The surface covered by the binder combined hydrophobic and aromatic side chains with charged residues and exposed backbone, contributed by both helices and loops. It belonged to a DUF4911 domain-containing protein from Veillonella, and the sequence used may represent one domain of that protein.

Target sequence: MQEQEIVYDPEYVYFQIERTYTNYVNRILEGYEYVGVMTTVNAEGLCMVRTTESTRELVKEILQSLPISVTLLE

Starting design, a minibinder of 87 residues: SRSQKMIKLLKRFLRQLYGFVKDAIENGQKLDPSLDLAKMSLAHLKRIEKQTDPNDKELLQVIKDIKKQVRELIKVIKKVKKERANQ

A model of the two together, with the target as the first chain:
Amino acid sequence: MQEQEIVYDPEYVYFQIERTYTNYVNRILEGYEYVGVMTTVNAEGLCMVRTTESTRELVKEILQSLPISVTLLE
Amino acid sequence: SRSQKMIKLLKRFLRQLYGFVKDAIENGQKLDPSLDLAKMSLAHLKRIEKQTDPNDKELLQVIKDIKKQVRELIKVIKKVKKERANQ
């Protein structure tokens, strides 16, 4: 048994988007100095962004302000 | 100001939309995702416009200008798709 469940790190916000838009989202997030680095977790559009206690809700708000569908994972 | 922050955000959305579309065209990638993103962006701008204070004339004018640019981009994407289909 080699598959591992993804262990969510509480310092990250995880979200699902269409995989074709990951670079679009990443470039938007890069413009916010206080937003952490976005990483793609897999090839299917699962993404994560490093946050702090003070930025977590701001990052969620930015993600939900995008023109594309974003599913926040908790 | 809050209006100026929103104006900067909307211009950033447009810049990144153009970059996404330009990359897709230049790399010969399918344009369906570009067309979908542009259409979703236009719908998003219409929603922001409806929620904007009608007295905020500067922000409303910027939204209208960006909507026009996105509509023109949609026409370009459709034209390129049609040209590729005819080759």
């Amino acid at each position: 048994m080699q598959e591992q469940e993804i262990v969510y790190d509480p310092e990250y916000v995880y979200f699902q988007i269409e995989r074709t838009y990951t670079n679009y989202v990443n470039r938007i997030l890069e413009g916010y100095e206080y937003v952490g680095v976005m990483t793609t977790v897999n090839a299917e559009g699962l993404c994560m962004v490093r946050t702090t206690e003070s930025t977590r809700e701001l990052v969620k708000e930015i993600l939900q302000s995008l023109p594309i569908s974003v599913t926040l994972l908790e | 100001s809050r209006s100026q922050k929103m104006i900067k955000l909307l211009k950033r959305f447009l810049r990144q939309l153009y970059g996404f579309v330009k990359d897709a065209i230049e790399n010969g990638q399918k344009l369906d995702p570009s067309l979908d993103l542009a259409k979703m962006s236009l719908a998003h701008l219409k929603r922001i416009e409806k929620q904007t204070d009608p007295n905020d004339k500067e922000l409303l004018q910027v939204i209208k200008d960006i909507k026009k640019q996105v509509r023109e981009l949609i026409k370009v994407i459709k034209k390129v798709k049609k040209e590729r289909a005819n080759q």

The structures and binding outcomes that follow were all computed, with no affinity measurements behind them.

In the starting design, the binder's first helix laid Arg12, Phe13, Gln16 and Phe20 along the target between Thr20 and Gly31, with Phe13 also reaching target Leu66. From the second helix, Pro33, Leu37 and Met40 gathered around target Tyr21, while His44 met target Ser65, Leu66 and Pro67. Each mutant carried a single swap in the binder and was compared with the working design, the best variant up to that point.

The swap D36L replaced an aspartate of the second helix that only grazed target Tyr21. Predicted affinity decreased sharply. The mutant could not be placed on the target with confidence, so no new contacts could be assigned. So slight an original contact did not explain the loss, although the aspartate may have served to keep the edge of the binding face polar.

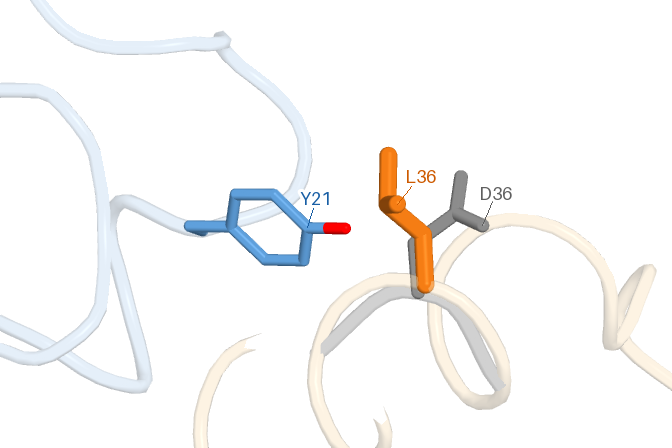
D36L is shown beside target Tyr21, with the mutant laid onto the earlier pose, the old side chain in gray, the new one in orange and the target residue in blue. Dashes in these pictures mark polar contacts in a single prediction; the discussion ignores those that don't recur across predictions.

In the first helix, Q16A shortened a glutamine that rested against target Tyr24, Arg27 and Ile28. This mutant came out ahead in the prediction and became the working design. Alanine kept the same partners, while binder Arg12 gained a hydrogen bond to the backbone of target Gly31 and contact with target Tyr32, and binder Phe13 reached target Ser65. A methyl group probably let the helix settle more comfortably than a long polar side chain had.

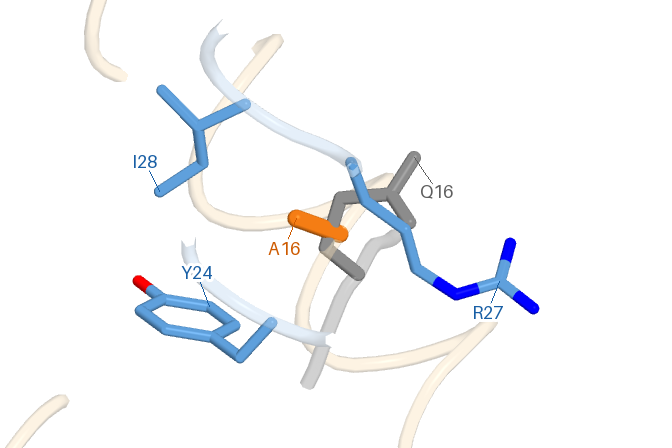
Q16A is shown with target Tyr24, Arg27 and Ile28.

Binder Leu9, which lay at the fringe of target Tyr32, Ile62 and Ser65, was exchanged in L9Y. Computed binding stayed about level, and leucine was retained. The tyrosine leaned on target Ser65 and hydrogen-bonded to its backbone, but binder Phe13 lost its hold on target Ile28, Ser65 and Leu66. Gains at the rim appeared to be offset by losses nearer the centre.

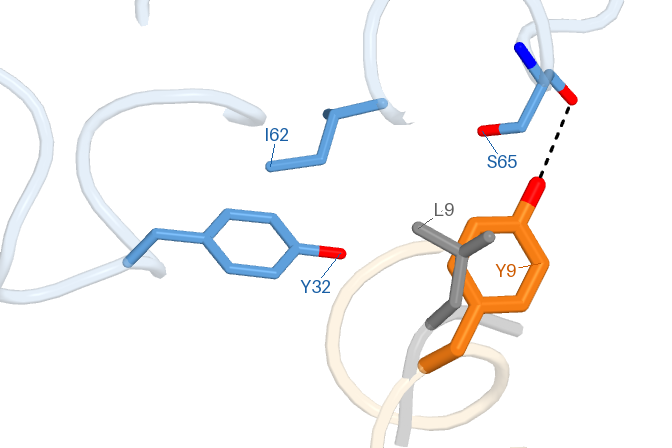
L9Y is shown with target Tyr32, Ile62 and Ser65.

F20W enlarged a first-helix ring that sat against target Tyr21 and Tyr24. The swap was expected to hurt and was set aside. The binder adopted a different pose, with the tryptophan against target Arg27, Glu30 and Gly31. This suggested that the indole was too large for the place beside the two tyrosines.

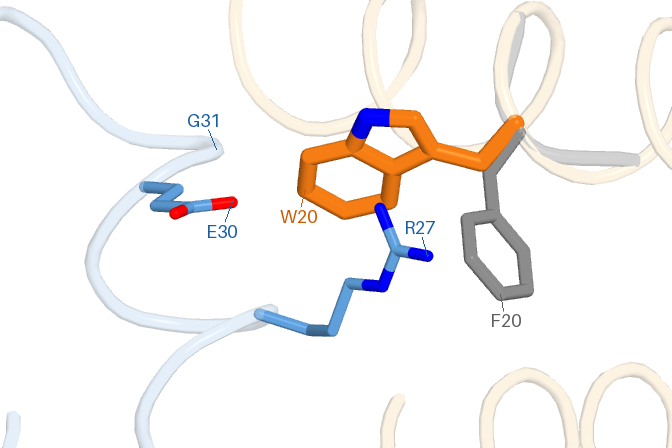
F20W is shown with target Arg27, Glu30 and Gly31, with the old binder laid onto the new pose.

With F13L, leucine took the place of a first-helix phenylalanine that touched target Ile28, Ser65, Leu66 and Pro67. The mutant came out far behind in the prediction. The pose changed, bringing the leucine against target Ile28, Gly31 and Tyr32, with a hydrogen bond between its backbone and that of Gly31. Although hydrophobic, leucine apparently lacked the shape to hold the helix over target Leu66.

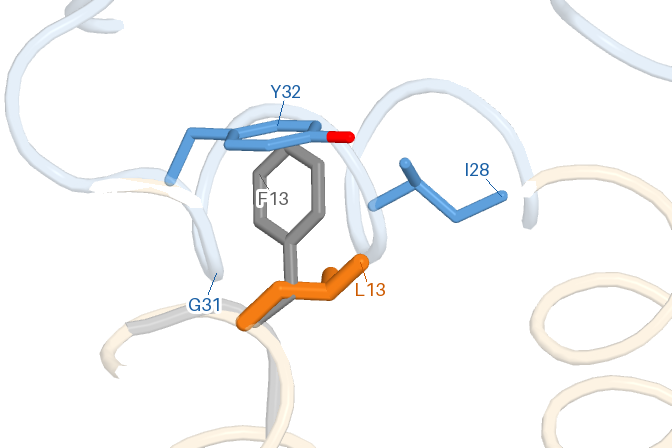
F13L is shown with target Ile28, Gly31 and Tyr32, with the old binder superimposed on the new pose.

In the second helix, His44 hydrogen-bonded to the backbone of target Ser65 and lay against target Leu66 and Pro67. When H44F was introduced, computed binding went down, so histidine stayed. Phenylalanine touched target Ser65 and Pro67 but had no polar group for the hydrogen bond and no longer met Leu66. In this setting, its packing seemed insufficient to replace what histidine had supplied.

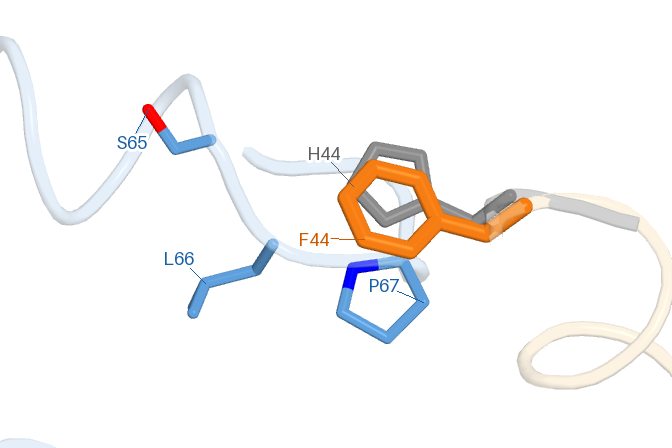
H44F is shown with target Ser65, Leu66 and Pro67.

D36I placed a beta-branched hydrophobic residue where binder Asp36 brushed target Tyr21. Predicted affinity decreased by a large margin. The isoleucine met target Tyr24 in an altered pose. Taken with D36L, this suggested that extra hydrophobic surface here disturbed the way the binder docked, though the aspartate's own contacts offered little explanation.

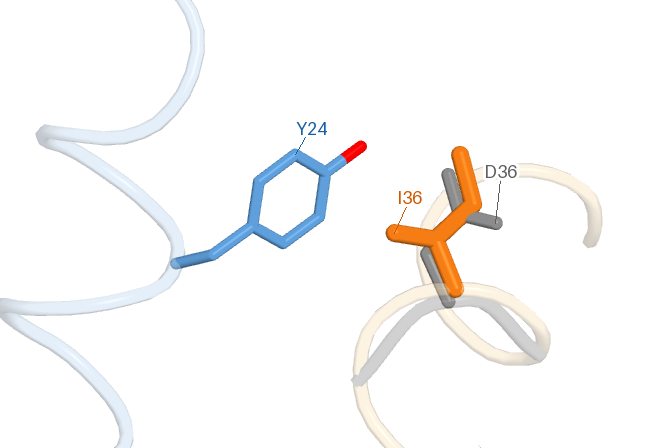
D36I is shown with target Tyr24, with the old binder laid onto the new pose.

The swap R12F removed a first-helix arginine that touched target Gly31 and Tyr32 and hydrogen-bonded to the glycine's backbone. The prediction was essentially unchanged, and the swap was not kept. The ring covered target Ile28, Gly31 and Tyr32. Binder Lys8 and Leu9 also reached target Tyr32, and Lys8 formed a salt bridge with target Glu33. These additions may only have balanced the lost hydrogen bond and the cost of fitting a bulky ring.

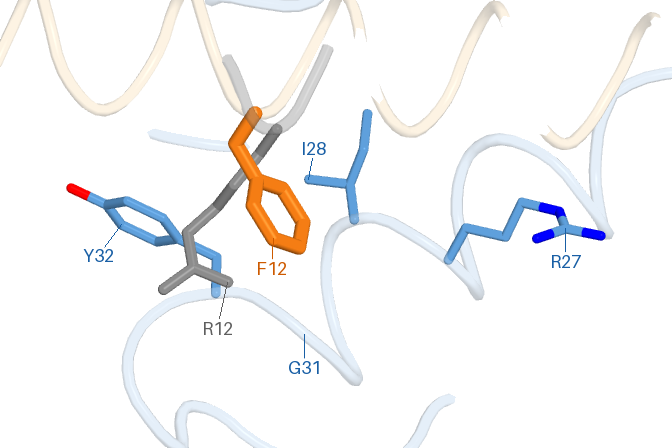
R12F is shown with target Arg27, Ile28, Gly31 and Tyr32.

R12I exchanged the same arginine, still against target Gly31 and Tyr32, for an aliphatic residue. Predicted affinity increased, and the swap joined Q16A in the working design. Isoleucine covered target Ile28, Gly31 and Tyr32, while binder Leu9 gained target Tyr32 and binder Pro33 gained target Thr20. Since phenylalanine had touched the same residues without benefit, the advantage probably lay in how a compact side chain fitted the surface over the glycine.

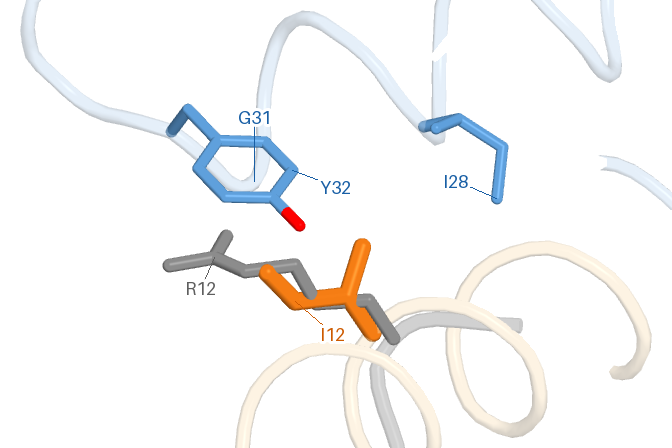
R12I is shown with target Ile28, Gly31 and Tyr32.

F13Y added a hydroxyl to binder Phe13, which now rested on target Ile28, Ser65 and Leu66. The mutant came out about even in the prediction and was not carried forward. Tyrosine preserved that packing and added hydrogen bonds to target Ser65, including its backbone. Their value may have been cancelled by the cost of taking the hydroxyl out of water.

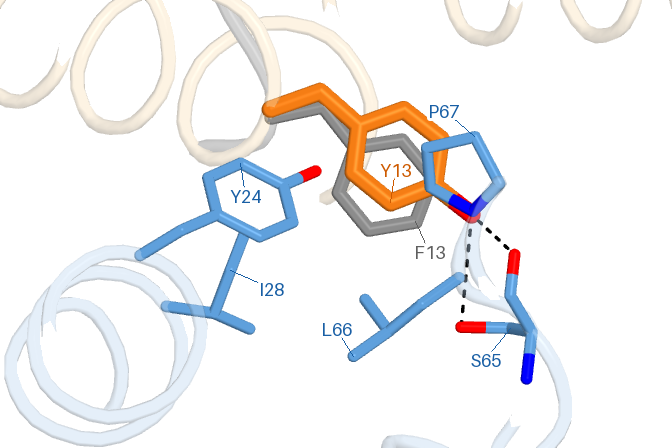
F13Y is shown with target Tyr24, Ile28, Ser65, Leu66 and Pro67.

At this stage binder Phe20 contacted target Thr20, Tyr21 and Tyr24, and F20L removed its ring. Computed binding went down steeply. Leucine merely skimmed target Asn23, Tyr24 and Arg27. Binder Pro33 lost its contact with target Thr20 and its backbone hydrogen bond to target Tyr21, and binder Asp23 lost a hydrogen bond to target Asn23. The ring therefore seemed to support neighbouring interactions as well as its own.

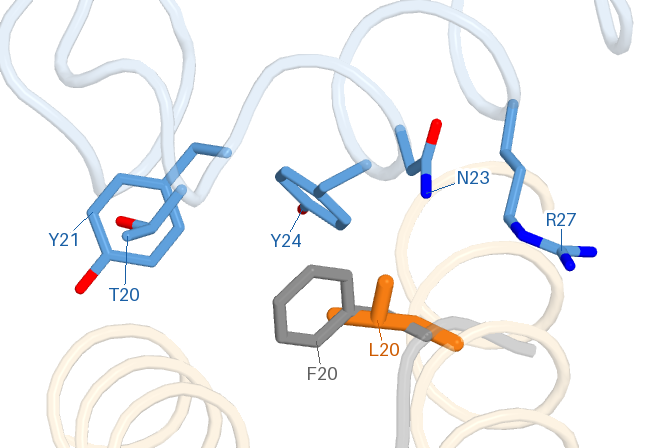
F20L is shown with target Thr20, Tyr21, Asn23, Tyr24 and Arg27.

In F13I, isoleucine replaced the binder phenylalanine lying on target Ile28, Ser65 and Leu66. The swap was expected to help, and the working design took it on alongside Q16A and R12I. Isoleucine bridged target Ile28, Leu66 and Pro67, although binder Leu9 and Pro33 gave up their contacts with target Tyr32 and Thr20, respectively. Branching close to the backbone may have suited this hydrophobic patch. The contrast with leucine supported that reading, with the caveat that F13L had been assessed before R12I was present.

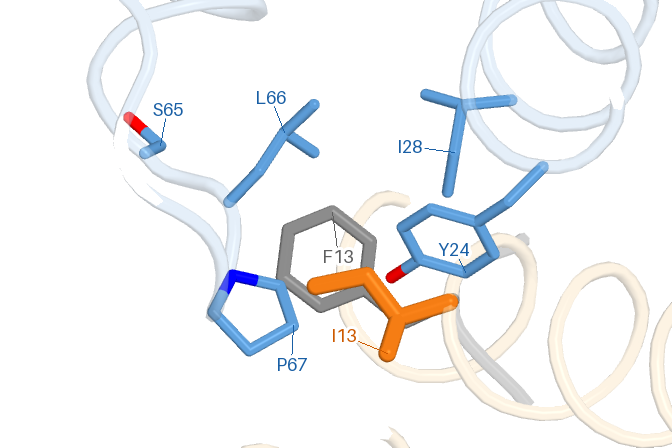
F13I is shown with target Tyr24, Ile28, Ser65, Leu66 and Pro67.

H44F was then made in the updated working design, where histidine still bonded to the backbone of target Ser65 and touched target Leu66 and Pro67. Predicted affinity hardly moved, and histidine was retained. Phenylalanine now touched all of those residues, while binder Ser41 lost contact with target Pro67. Keeping target Leu66 may have compensated for the missing hydrogen bond, which would account for the milder result than before.

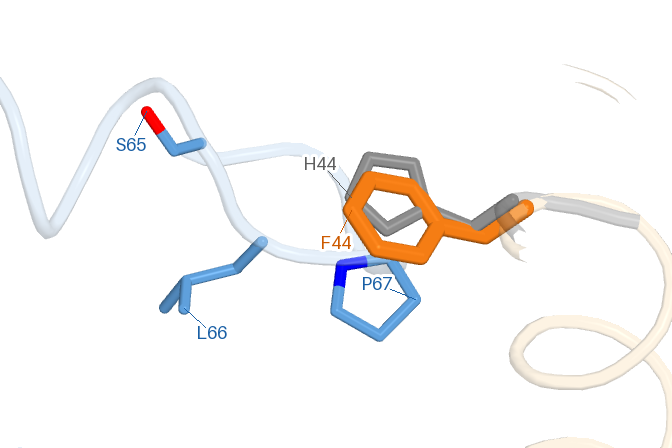
H44F is shown beside target Ser65, Leu66 and Pro67.

L17K introduced a charge in the first helix, at a leucine that had only marginal contact with target Tyr24. The swap was expected to hurt badly. Lysine was just as peripheral to that tyrosine, but binder Leu37 lost target Tyr21 and binder Ser41 lost target Pro67, even as binder Leu9 regained target Tyr32. The losses on the second helix suggested that Leu17 helped hold the binder's helices together, in a place poorly suited to a charge.

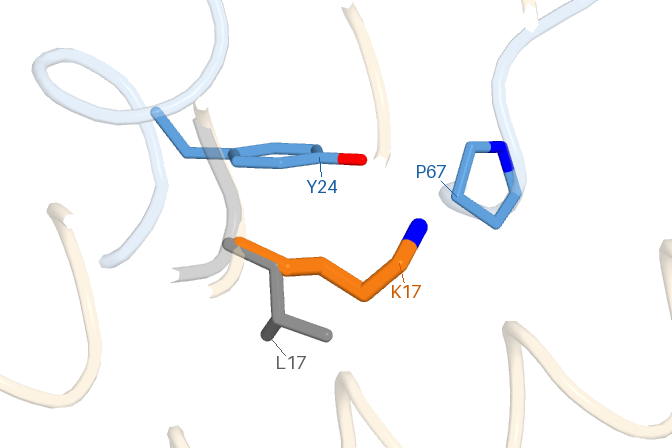
L17K is shown with target Tyr24 and Pro67.

The swap L37V shortened a second-helix leucine that pressed against target Tyr21 and Tyr24. This mutant came out behind in the prediction. Valine kept both partners, and binder Met40 gained target Pro67 and Ile68, but binder Phe20 and Pro33 both parted from target Tyr21, breaking the proline's backbone hydrogen bond. Leucine's extra reach probably maintained the spacing around that tyrosine.

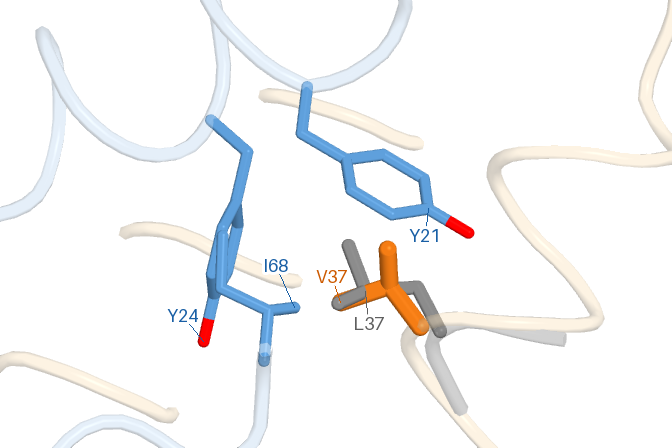
L37V is shown with target Tyr21, Tyr24 and Ile68.

F20L was repeated with F13I in place, where binder Phe20 lay against target Tyr21 and Tyr24. Predicted affinity decreased, though less severely than before. Leucine settled against target Asn23, Tyr24 and Arg27, while binder Pro33 lost its packing and hydrogen bond with target Tyr21, and binder Ile13 lost target Pro67. In both settings, leucine seemed unable to keep the binder seated on target Tyr21.

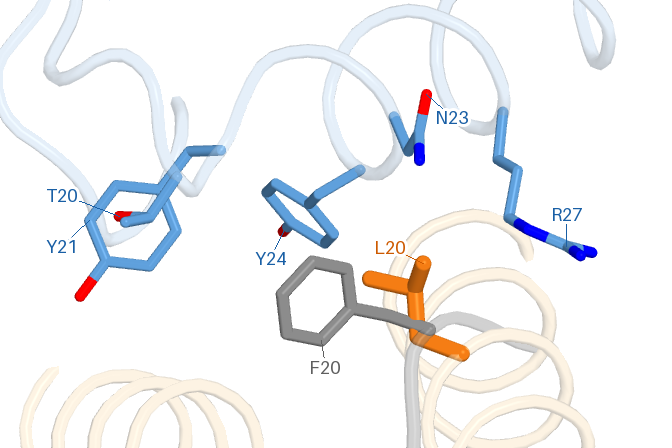
F20L is shown beside target Thr20, Tyr21, Asn23, Tyr24 and Arg27.

S41M lengthened a second-helix serine that touched target Pro67. Computed binding remained about the same, and serine was kept. Methionine reached only the same proline, while binder Ile13 gained a backbone hydrogen bond to target Tyr24 and lost contact with target Leu66. The longer side chain apparently found little additional surface to bury.

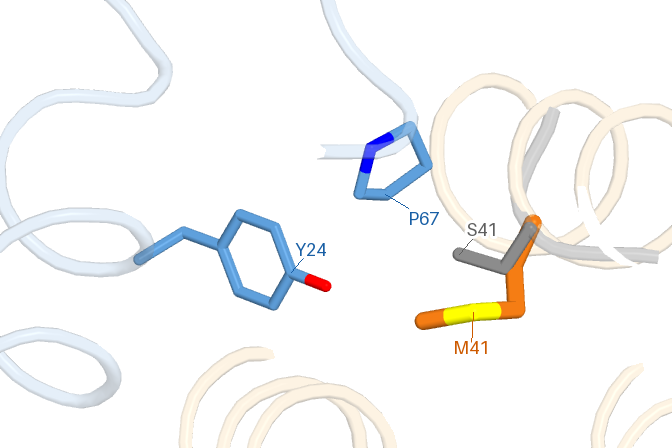
S41M is shown with target Tyr24 and Pro67.

The best design of the series thus carried R12I, F13I and Q16A. It came out far ahead of the starting design in the prediction, and its interface was modelled with confidence.

Final design: SRSQKMIKLLKIILRALYGFVKDAIENGQKLDPSLDLAKMSLAHLKRIEKQTDPNDKELLQVIKDIKKQVRELIKVIKKVKKERANQ

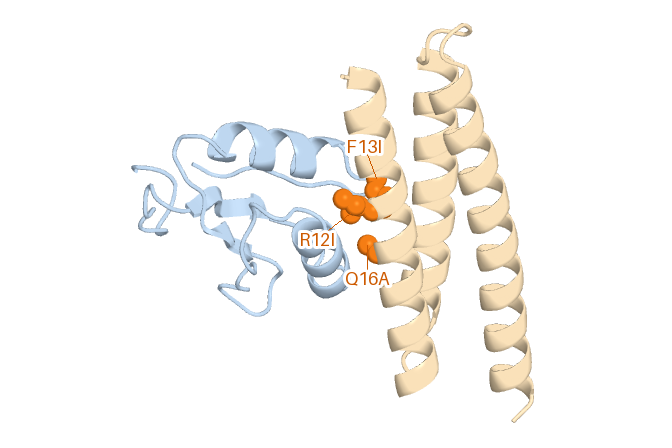
The whole final complex is shown with the target in pale blue, the binder in pale orange and the side chains that differ from the start as orange spheres.

Overall, the predictions favored a binder whose first helix presented compact nonpolar side chains around target Ile28. Binder Ile12 extended from there to target Gly31 and Tyr32, binder Ile13 to target Leu66 and Pro67, and binder Ala16 to target Tyr24 and Arg27. Aromatic residues were tolerated at binder positions 12 and 13, but isoleucine ranked higher. Target Tyr21 and Tyr24 called for different shapes, namely phenylalanine at binder position 20 and leucine at 37, with binder Pro33 and Met40 completing the cover of Tyr21. Histidine remained the safer choice at binder position 44, where it could hydrogen-bond to the backbone of target Ser65. Binder Lys5 and Lys8 formed salt bridges with target Glu61 and Glu33, respectively, though no mutant tested their contribution.

Within the binder, the predictions disfavored leucine at position 13, leucine or tryptophan at 20 and valine at 37, and gave no reward for the larger side chains tried at 9 and 41. They also strongly disfavored making Asp36 hydrophobic or putting lysine in place of Leu17, even though both residues scarcely contacted the target.